The target is a HIT domain-containing protein from Pseudomonadota.

Target sequence: MFKLNNRIEQDSFLVKEYNNFQIRIMDVSEVFWVILIPTKINLVELSDLDINERNYLLNFIIELGDFLKSKGRYDKTNIGMLGNVVSQLHLHLVLRKKSDPAWPSPVWGYNFKIKIDENSKTNRSNLILQFSKKYLKFYKNKIT

Starting nanobody (VHH), numbered sequentially rather than by an antibody scheme: EVQLVESGGGLVQAGGSLRLSCVASGIDKRLGFMAWYRQPPGNERDWVATIALGGPGYADSVKGRFTVSRDNAKNTLYLQMNSLEPEDTATYYCWDGIREIWGQGTLVTVSS

Predicted starting complex, target first:
């Protein structure tokens, strides 16, 4: 049975769970920080997913990043995986501004000071849902 | 700012073919997640076809007859419509799913 890592659960909020993955936002005000967690058990590396699962997640995160960037004044998307602290496979999507406190460094390891408030949590969640509803309709017609 | 302009509509006999074009202006990046919709007279807008990173997808009613494609060098989305039927009569709209922008539409009339 899939179990979300406790640190991920403590540090983030669920936006939506779909058949094969969760979408969450990090509890951080200073950056729009999304994580995707495939919900198949025993995943540590991307190579633990088959080619169709990997391609699906990568296509989704790329196009979600483009969508979110179009909805705000962001300078870059950052997409990555580390797993040195939390080994459970999770993909990061971070919308970056040159004004954010970690710029130009990656957000990993940066000590963010401000937790997300309810208005931002709702707005970020709604943007993610706006995209994912349209995208999953497309993929249901393509991938099944 | 991005604007979408459809062209290529017109009157065609049943069994015929048309190719629709949607030219995007103001693009600073690739076209991305794009789609065709159609609105038959007196009805709601219906999804027809999509092209995204995962490839093309089609509504059941057009599968095998319509092909979506794009030319990134020309910032143009295409819809090749073959074996047209009177039920395909509609205004066809181009949609950018990343920026959530619609074109103004091009009318296709299929006569029997």
């Amino acid at each position: 049975m899939f179990k979300l890592n406790n640190r991920i659960e403590q540090d983030s909020f669920l936006v939506k769970e779909y058949n094969n993955f969760q979408i969450r936002i990090m509890d951080v005000s200073e950056v729009f920080w999304v994580i995707l967690i495939p919900t198949k058990i025993n995943l540590v590396e991307l190579s633990d997913l088959d080619i169709n699962e990997r391609n699906y997640l990568l296509n989704f995160i790329i196009e979600l990043g483009d969508f979110l960037k179009s909805k705000g004044r962001y300078d870059k998307t950052n997409i990555g995986m580390l797993g040195n602290v939390v080994s459970q496979l999770h993909l990061h999507l971070v919308l970056r501004k040159k004004s954010d406190p970690a710029w130009p460094s990656p957000v990993w390891g940066y000590n963010f000071k401000i937790k997300i408030d309810e208005n931002s949590k709702t707005n970020r969640s709604n943007l993610i849902l706006q995209f994912s509803k349209k995208y999953l309709k497309f993929y249901k017609n393509k991938i099944t | 700012e991005v604007q979408l302009v459809e062209s290529g509509g017109g009157l065609v006999q049943a069994g015929g073919s048309l190719r629709l074009s949607c030219v995007a202006s103001g693009i600073d990046k690739r076209l991305g997640f794009m789609a065709w919709y159609r609105q038959p007279p007196g009805n709601e807008r219906d999804w027809v076809a999509t092209i995204a990173l995962g490839g093309p997808g089609y509504a059941d009613s057009v599968k095998g007859r319509f092909t979506v494609s794009r030319d990134n060098a020309k910032n143009t989305l295409y819809l090749q419509m073959n074996s047209l039927e009177p039920e395909d009569t509609a205004t066809y709209y181009c949609w950018d799913g990343i920026r959530e922008i619609w074109g103004q539409g091009t009318l296709v009339t299929v006569s029997s």

All structures and effects on binding here are computed, so treat them as plausible estimates rather than measurements.

## Mutant 1: L53W/G55L/G97S

In the binder's CDR2, Leu53 rested against target Asn59, Ile62 and Glu63, with a backbone hydrogen bond to Glu63. Binder Gly55 grazed target Phe138 and Lys142, and Gly97 in CDR3 grazed target Phe67.

With L53W/G55L/G97S introduced, predicted affinity fell sharply from that of the starting design, which remained the incumbent. No reliable binding pose emerged. Every replacement added bulk, so crowding was plausible, but none could be blamed individually.

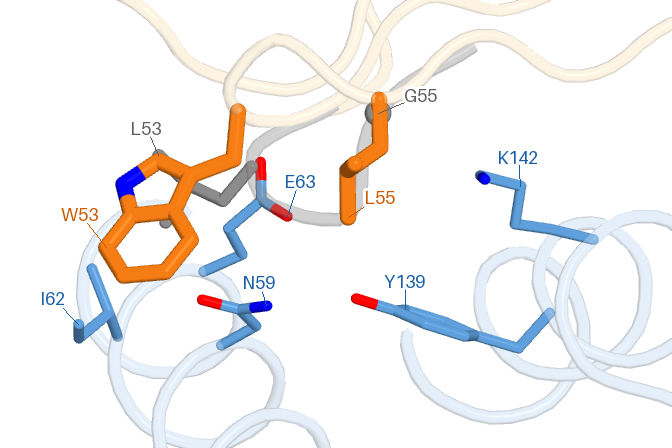
L53W and G55L overlaid on the incumbent's pose, with old side chains gray, new ones orange, and target Asn59, Ile62, Glu63, Tyr139 and Lys142 blue. Each close-up shows one of several predicted models, with close polar atoms joined by dashes; only those that persist from model to model count as bonds in the text.

## Mutant 2: R30N

Arg30 in CDR1 formed a salt bridge with target Asp66. Compared with the incumbent, the binder carrying R30N showed a large loss of predicted affinity and could not be placed with confidence. Asparagine is shorter and neutral, so the likely cost was the positive charge facing Asp66.

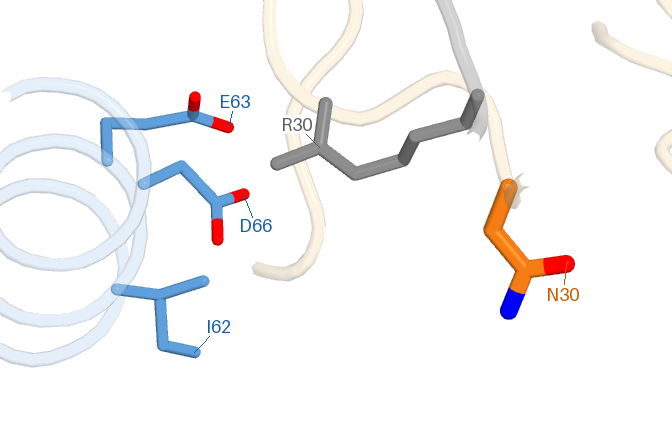
R30N beside target Ile62, Glu63 and Asp66.

## Mutant 3: L53F

This replacement changed only binder Leu53, which lay against the target helix bearing Asn59, Ile62 and Glu63. The computed call for L53F was much weaker binding than the incumbent's, with no dependable pose. Phenylalanine is also hydrophobic, which suggested that shape mattered here: a broad, rigid ring may not fit where leucine did.

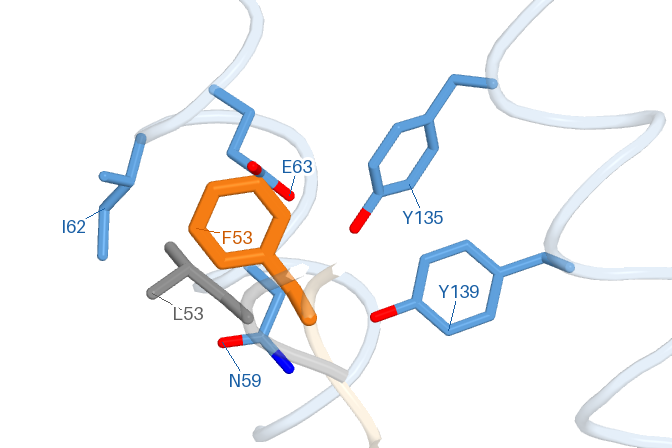
L53F superimposed on the incumbent's pose near target Asn59, Ile62, Glu63, Tyr135 and Tyr139.

## Mutant 4: G32Y/L53G/G54D

Binder Leu53, on that same helix, was replaced along with two glycines. Gly32 in CDR1 brushed target Glu63, while Gly54 in CDR2 lightly touched target Asn59, Tyr139 and Lys142.

Under this mutant, interaction with the target was predicted to be strongly disfavoured, and the complex was left uncertain. Removing the leucine side chain probably sacrificed packing, although the bulky tyrosine or the new negative charge could also have contributed.

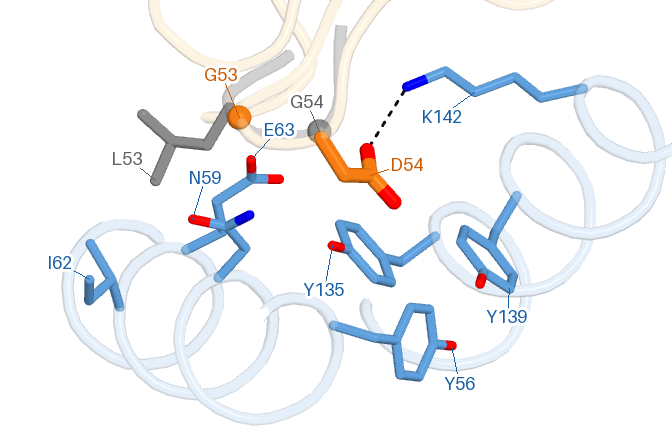
G54D and L53G among target residues including Asn59, Ile62, Glu63 and Tyr139.

## Mutant 5: G32K/L53V

Binder Gly32, at the edge of target Glu63, became lysine, and Leu53, against target Asn59, Ile62 and Glu63, became valine. Predicted affinity decreased with the incumbent as reference.

Binder Lys32 lay against target Asp66 and formed a salt bridge with it. Val53 kept the leucine's contacts except for target Ile62. Elsewhere, binder Phe33 lost its backbone hydrogen bond to target Glu63 and its packing against Lys134. Valine's shorter reach may have outweighed a useful charge pair, but the two replacements were not separated.

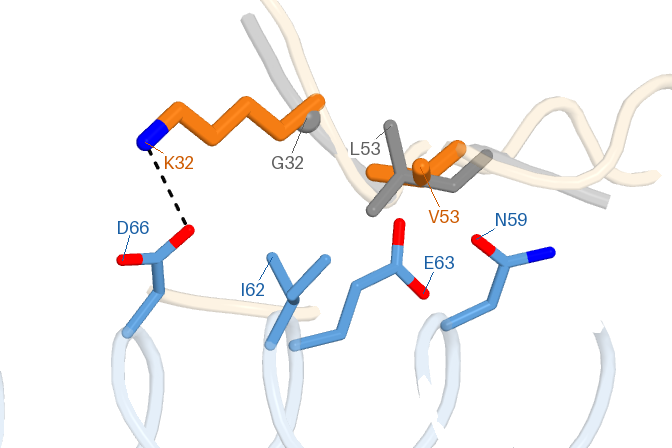
L53V and G32K with target Asn59, Ile62, Glu63 and Asp66.

## Mutant 6: I98M

Ile98 in CDR3 nestled against target Asp66 and Phe67 and had a backbone hydrogen bond to Ser70. With I98M introduced, modelled affinity dropped steeply, and no convincing pose remained. Methionine is longer and more flexible, so isoleucine's compact, branched shape may have been what seated the loop.

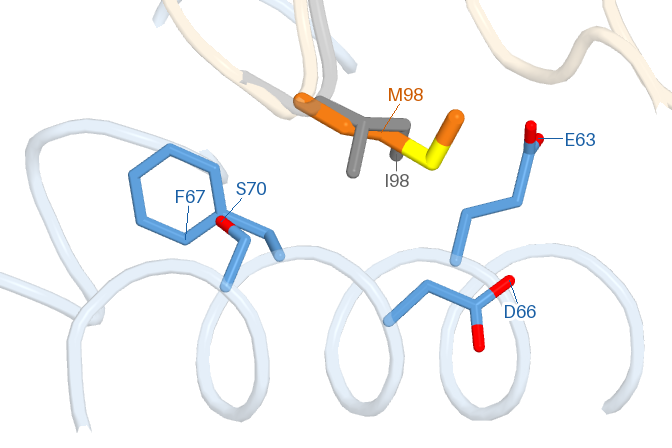
I98M laid onto the incumbent's pose beside target Glu63, Asp66, Phe67 and Ser70.

## Mutant 7: L53E/G54K

These replacements put opposite charges into CDR2, where Leu53 contacted target Asn59, Ile62 and Glu63, and Gly54 skimmed target Asn59, Tyr139 and Lys142.

Against the incumbent, the mutant showed a large loss of computed affinity and had no trustworthy pose. Repulsion was a reasonable suspect, since the glutamate would sit near target Glu63 and the lysine near target Lys142.

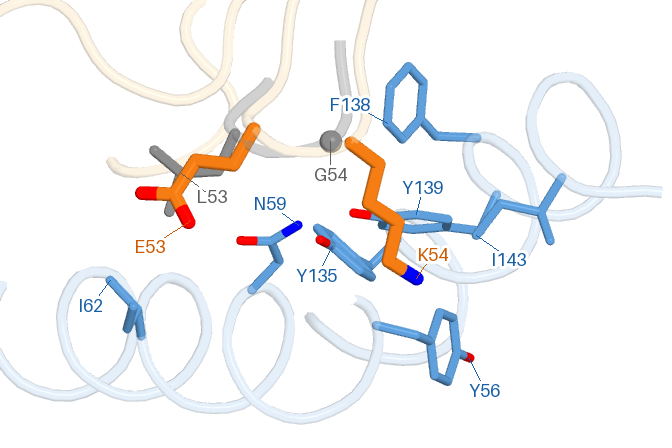
L53E and G54K overlaid on the incumbent's pose, with target residues including Asn59, Ile62, Tyr135 and Tyr139.

## Mutant 8: A52G/G55S/I98F

In CDR2, Ala52 made glancing contact with target Glu63 and Phe138, as Gly55 did with Phe138 and Lys142. Binder Ile98 sat more firmly on target Asp66 and Phe67.

The prediction was greatly weakened binding relative to the incumbent, without a well-defined complex. A ring at position 98 may have been too large, though the CDR2 replacements could also have altered that loop's conformation.

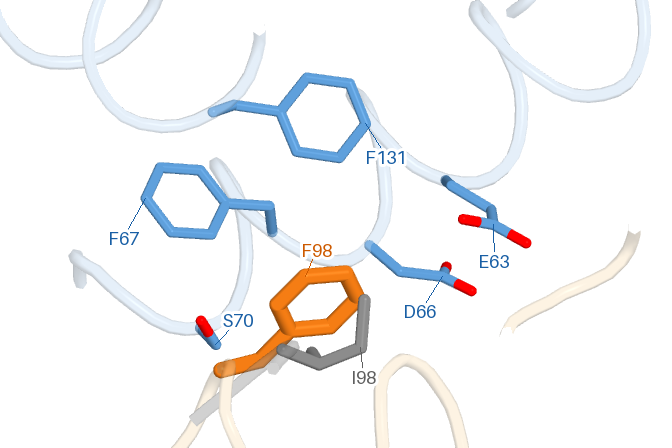
I98F near target Glu63, Asp66, Phe67, Ser70 and Phe131.

## Mutant 9: G55R

Binder Gly55, only lightly touching target Phe138 and Lys142, was now replaced alone. Under G55R, the modelled interaction was heavily disfavoured, and the binder's placement became uncertain.

Such marginal contacts did not explain so large an effect. Glycine may have allowed a backbone turn or a close approach that a side chain would obstruct.

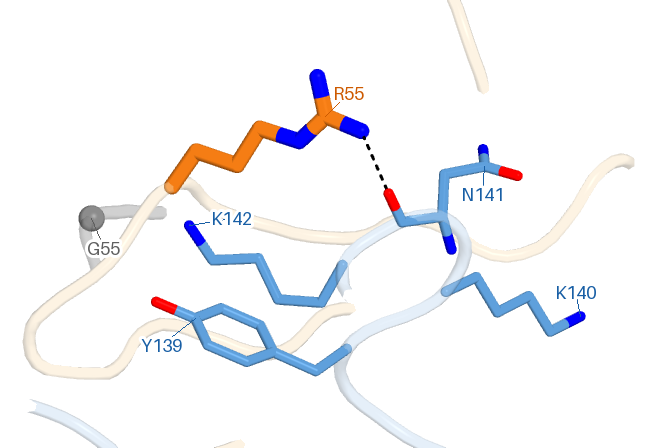
G55R beside target Tyr139, Lys140, Asn141 and Lys142.

## Mutant 10: K29S/G32R

Both replacements lay in CDR1, where Lys29 had no persistent target contact and Gly32 grazed target Glu63. Following K29S/G32R, predicted affinity increased, and this mutant became the incumbent.

Binder Arg32 leaned on target Asp66 and formed a salt bridge with it, while Ser29 found no steady partner. In CDR2, Ala52 gained packing against target Tyr139, and Gly55 gained a backbone hydrogen bond to it. Meanwhile, binder Phe33 lost its backbone hydrogen bond to target Glu63 and its packing against Lys134, and framework Trp47 left target Asn141.

Arginine suits this acidic patch and was the likelier contributor, although it was not tested alone. Lysine had made the same bridge in mutant 5, adding to the suspicion that L53V caused that loss.

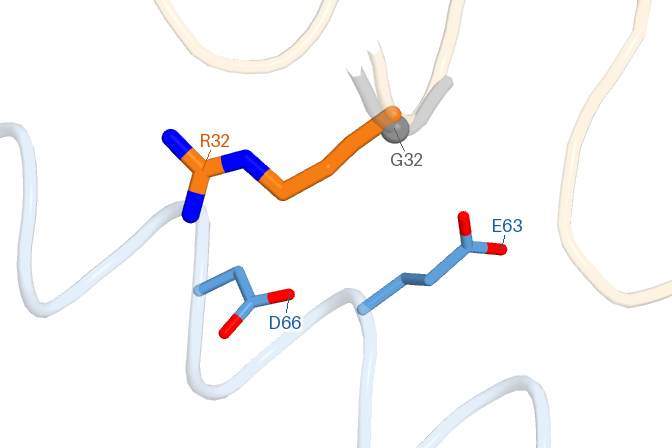
G32R with target Glu63 and Asp66.

## Mutant 11: S29R/G54A/G57A

In the new incumbent, binder Ser29 had no steady contact, Gly54 brushed target Asn59, Tyr139 and Lys142, and Gly57 in CDR2 brushed target Phe138. With S29R/G54A/G57A introduced, computed affinity rose, and all three were carried forward.

Both alanines settled against target Tyr139, and Ala54 added a backbone hydrogen bond to target Lys142. Binder Arg29 made no lasting contact. Small methyl groups probably filled space around the tyrosine ring, though their share of the gain was not isolated.

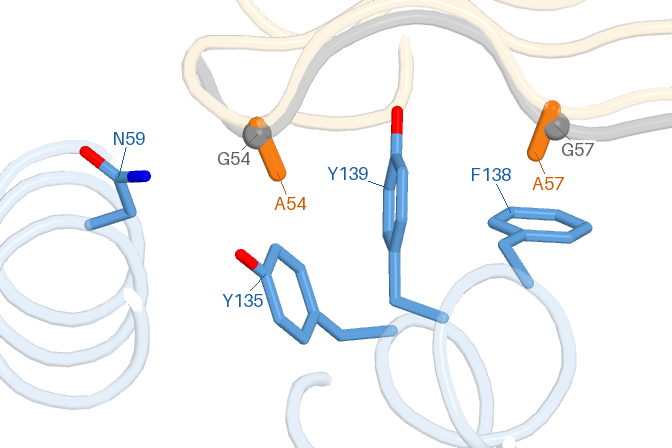
G54A and G57A with target Asn59, Tyr135, Phe138 and Tyr139.

## Mutant 12: R32F/G55D/W95R

Binder Arg32 paired with target Asp66, Gly55 had its backbone hydrogen bond to target Tyr139, and Trp95 in CDR3 lay against target Lys134 and Phe138.

Compared with the incumbent, this mutant showed a severe loss of predicted affinity and gave no reliable pose. Each replacement offered a possible cause: removing a salt bridge, constraining the glycine position, or exchanging an aromatic surface for a positive charge beside target Lys134.

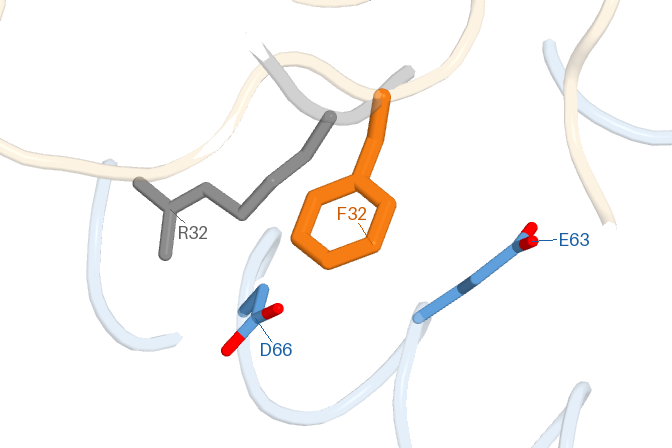
R32F beside target Glu63 and Asp66.

## Mutant 13: F33I/L53H/G55W

Phe33 in CDR1 sat among target Phe131, Tyr135 and Phe138. Binder Leu53 still met target Asn59, Ile62 and Glu63, and Gly55 bonded to target Tyr139.

The computed call was far weaker binding than the incumbent's, with the pose unresolved. Losing aromatic packing may have hurt, but positions 53 and 55 had each been sensitive alone, so this said little about Phe33 itself.

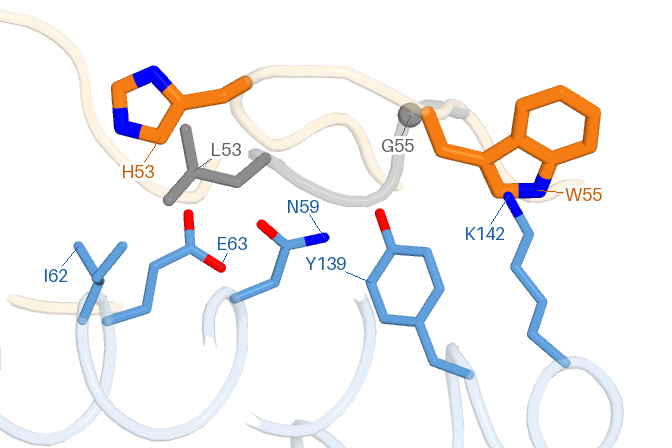
G55W and L53H superimposed on the incumbent's pose near target Asn59, Ile62, Glu63, Tyr139 and Lys142.

## Mutant 14: A57V

Binder Ala57 rested on target Tyr139. Under A57V, interaction with the target was predicted to be favoured, making this the new incumbent.

Val57 kept the tyrosine contact. Elsewhere, binder Phe33 regained its packing against target Lys134, and binder Gly97 formed a backbone hydrogen bond to that lysine. The larger nonpolar side chain may have fitted Tyr139 more snugly and adjusted how the other loops sat.

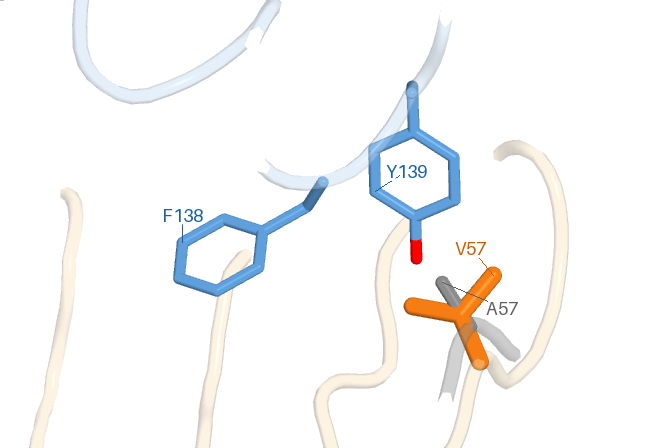
A57V with target Phe138 and Tyr139.

## Mutant 15: T50S

Thr50 in CDR2 pressed against target Phe138 and Tyr139. Following T50S, modelled affinity decreased relative to the incumbent.

Ser50 only skimmed those rings. Binder Phe33 also lost its packing against target Phe131, as did binder Trp95 against Phe138. Serine keeps the hydroxyl but lacks threonine's methyl group, so that small nonpolar piece probably supported the fit across the aromatic patch.

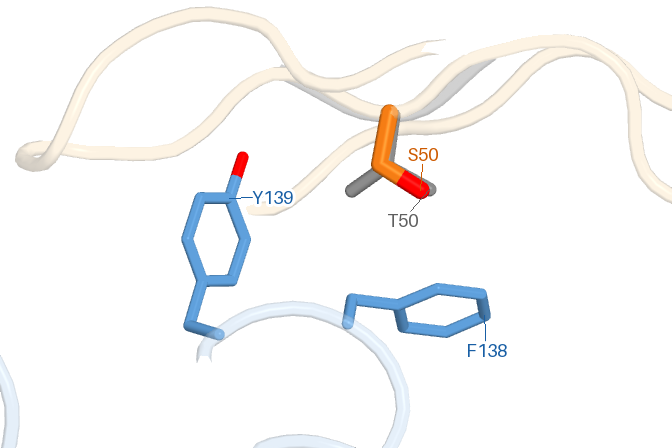
T50S beside target Phe138 and Tyr139.

## Mutant 16: A54N/I98V

Binder Ala54 lay on target Tyr139, while Ile98 contacted target Asp66, Phe67 and Ser70. With A54N/I98V introduced, predicted affinity fell.

Binder Asn54 reached target Tyr56, Asn59 and Tyr139 and hydrogen-bonded to Asn59 and Tyr135. Val98 retained the Asp66 packing and Ser70 backbone bond but lost target Phe67, and binder Trp95 lost its packing against target Phe138. New polar contacts must pay for displacing water, and these may not have offset the missing hydrophobic ones.

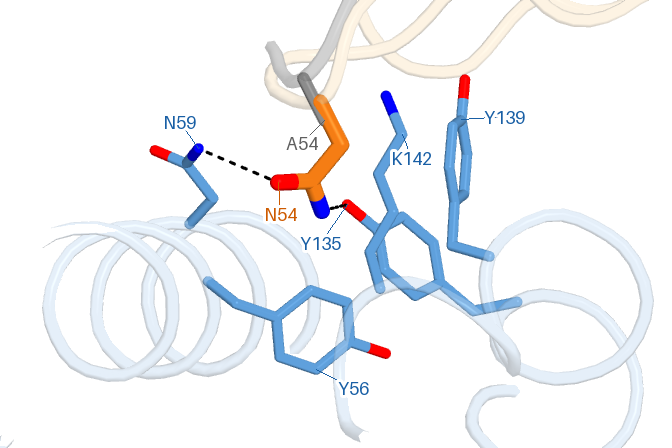
A54N among target Tyr56, Asn59, Tyr135, Tyr139 and Lys142.

## Mutant 17: T50V/A52M/A54L

Binder Thr50, Ala52 and Ala54 all lay against target Tyr139. Ala52 also had a backbone hydrogen bond to it, and Thr50 met target Phe138. Compared with the incumbent, the mutant showed a large loss of expected affinity.

Val50 kept only target Phe138, Met52 met target Tyr135 and Phe138, and Leu54 spread across target Asn55, Tyr56, Asn59, Tyr139 and Lys142. Binder Trp47 and Val57 picked up target Asn141, with Val57 also reaching Lys142. However, binder Gly55 lost its bond to target Tyr139, and binder Arg32 and Phe33 lost packing against Asp66 and Lys134, respectively. The combined bulk probably displaced CDR2 from its close fit around the tyrosine.

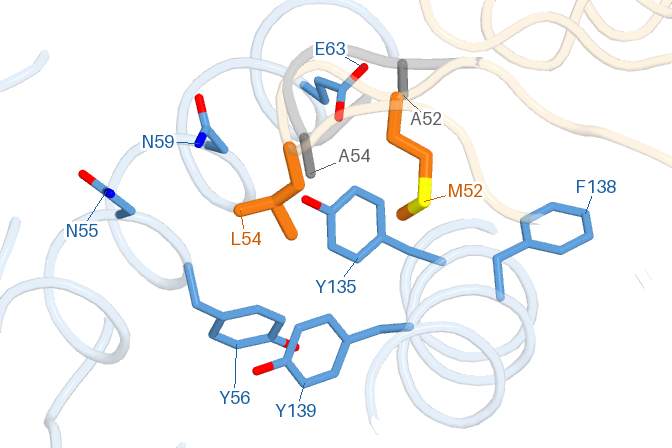
A54L and A52M with target residues including Tyr56, Asn59, Tyr135, Phe138 and Tyr139.

## The final design and the target's preferences

The best design was mutant 14, carrying K29R/G32R/G54A/G57V relative to the start. It was predicted to bind far better than the starting nanobody, and its interface was modelled with confidence.

Final sequence: EVQLVESGGGLVQAGGSLRLSCVASGIDRRLRFMAWYRQPPGNERDWVATIALAGPVYADSVKGRFTVSRDNAKNTLYLQMNSLEPEDTATYYCWDGIREIWGQGTLVTVSS

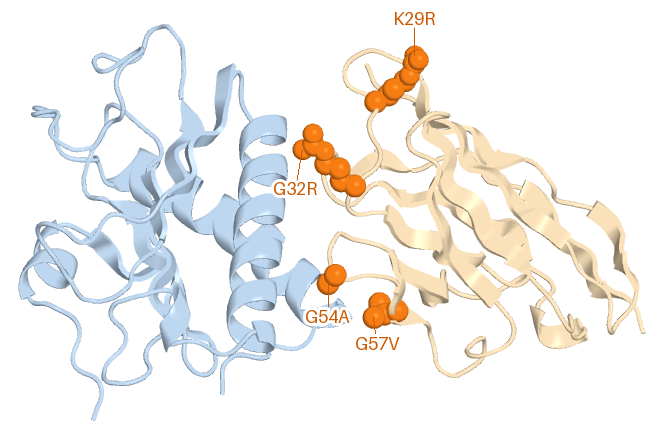
The whole final complex, with the target pale blue, the binder pale orange and the side chains that differ from the start as orange spheres.

The predictions favoured a positive CDR1 side chain facing target Asp66, supplied by Arg30 at the start and Arg32 at the end. They also favoured branched hydrophobic residues of a particular size: binder Leu53 reaching target Ile62, and binder Ile98 reaching target Phe67. Around target Tyr139, the preferred CDR2 surface was compact, comprising Thr50, Ala52, Ala54, Gly55 and Val57, with backbone hydrogen bonds from positions 52 and 55.

Binder Phe33, Trp47 and Trp95 supplied aromatic packing around target Phe138, while binder Glu100 formed salt bridges with target Lys71 and Lys134. None of these was replaced alone, so their value was inferred from the modelled contacts.

The predictions argued against changing binder Leu53 or Ile98, even conservatively, adding a side chain at Gly55, trimming Thr50, or enlarging several CDR2 residues at once.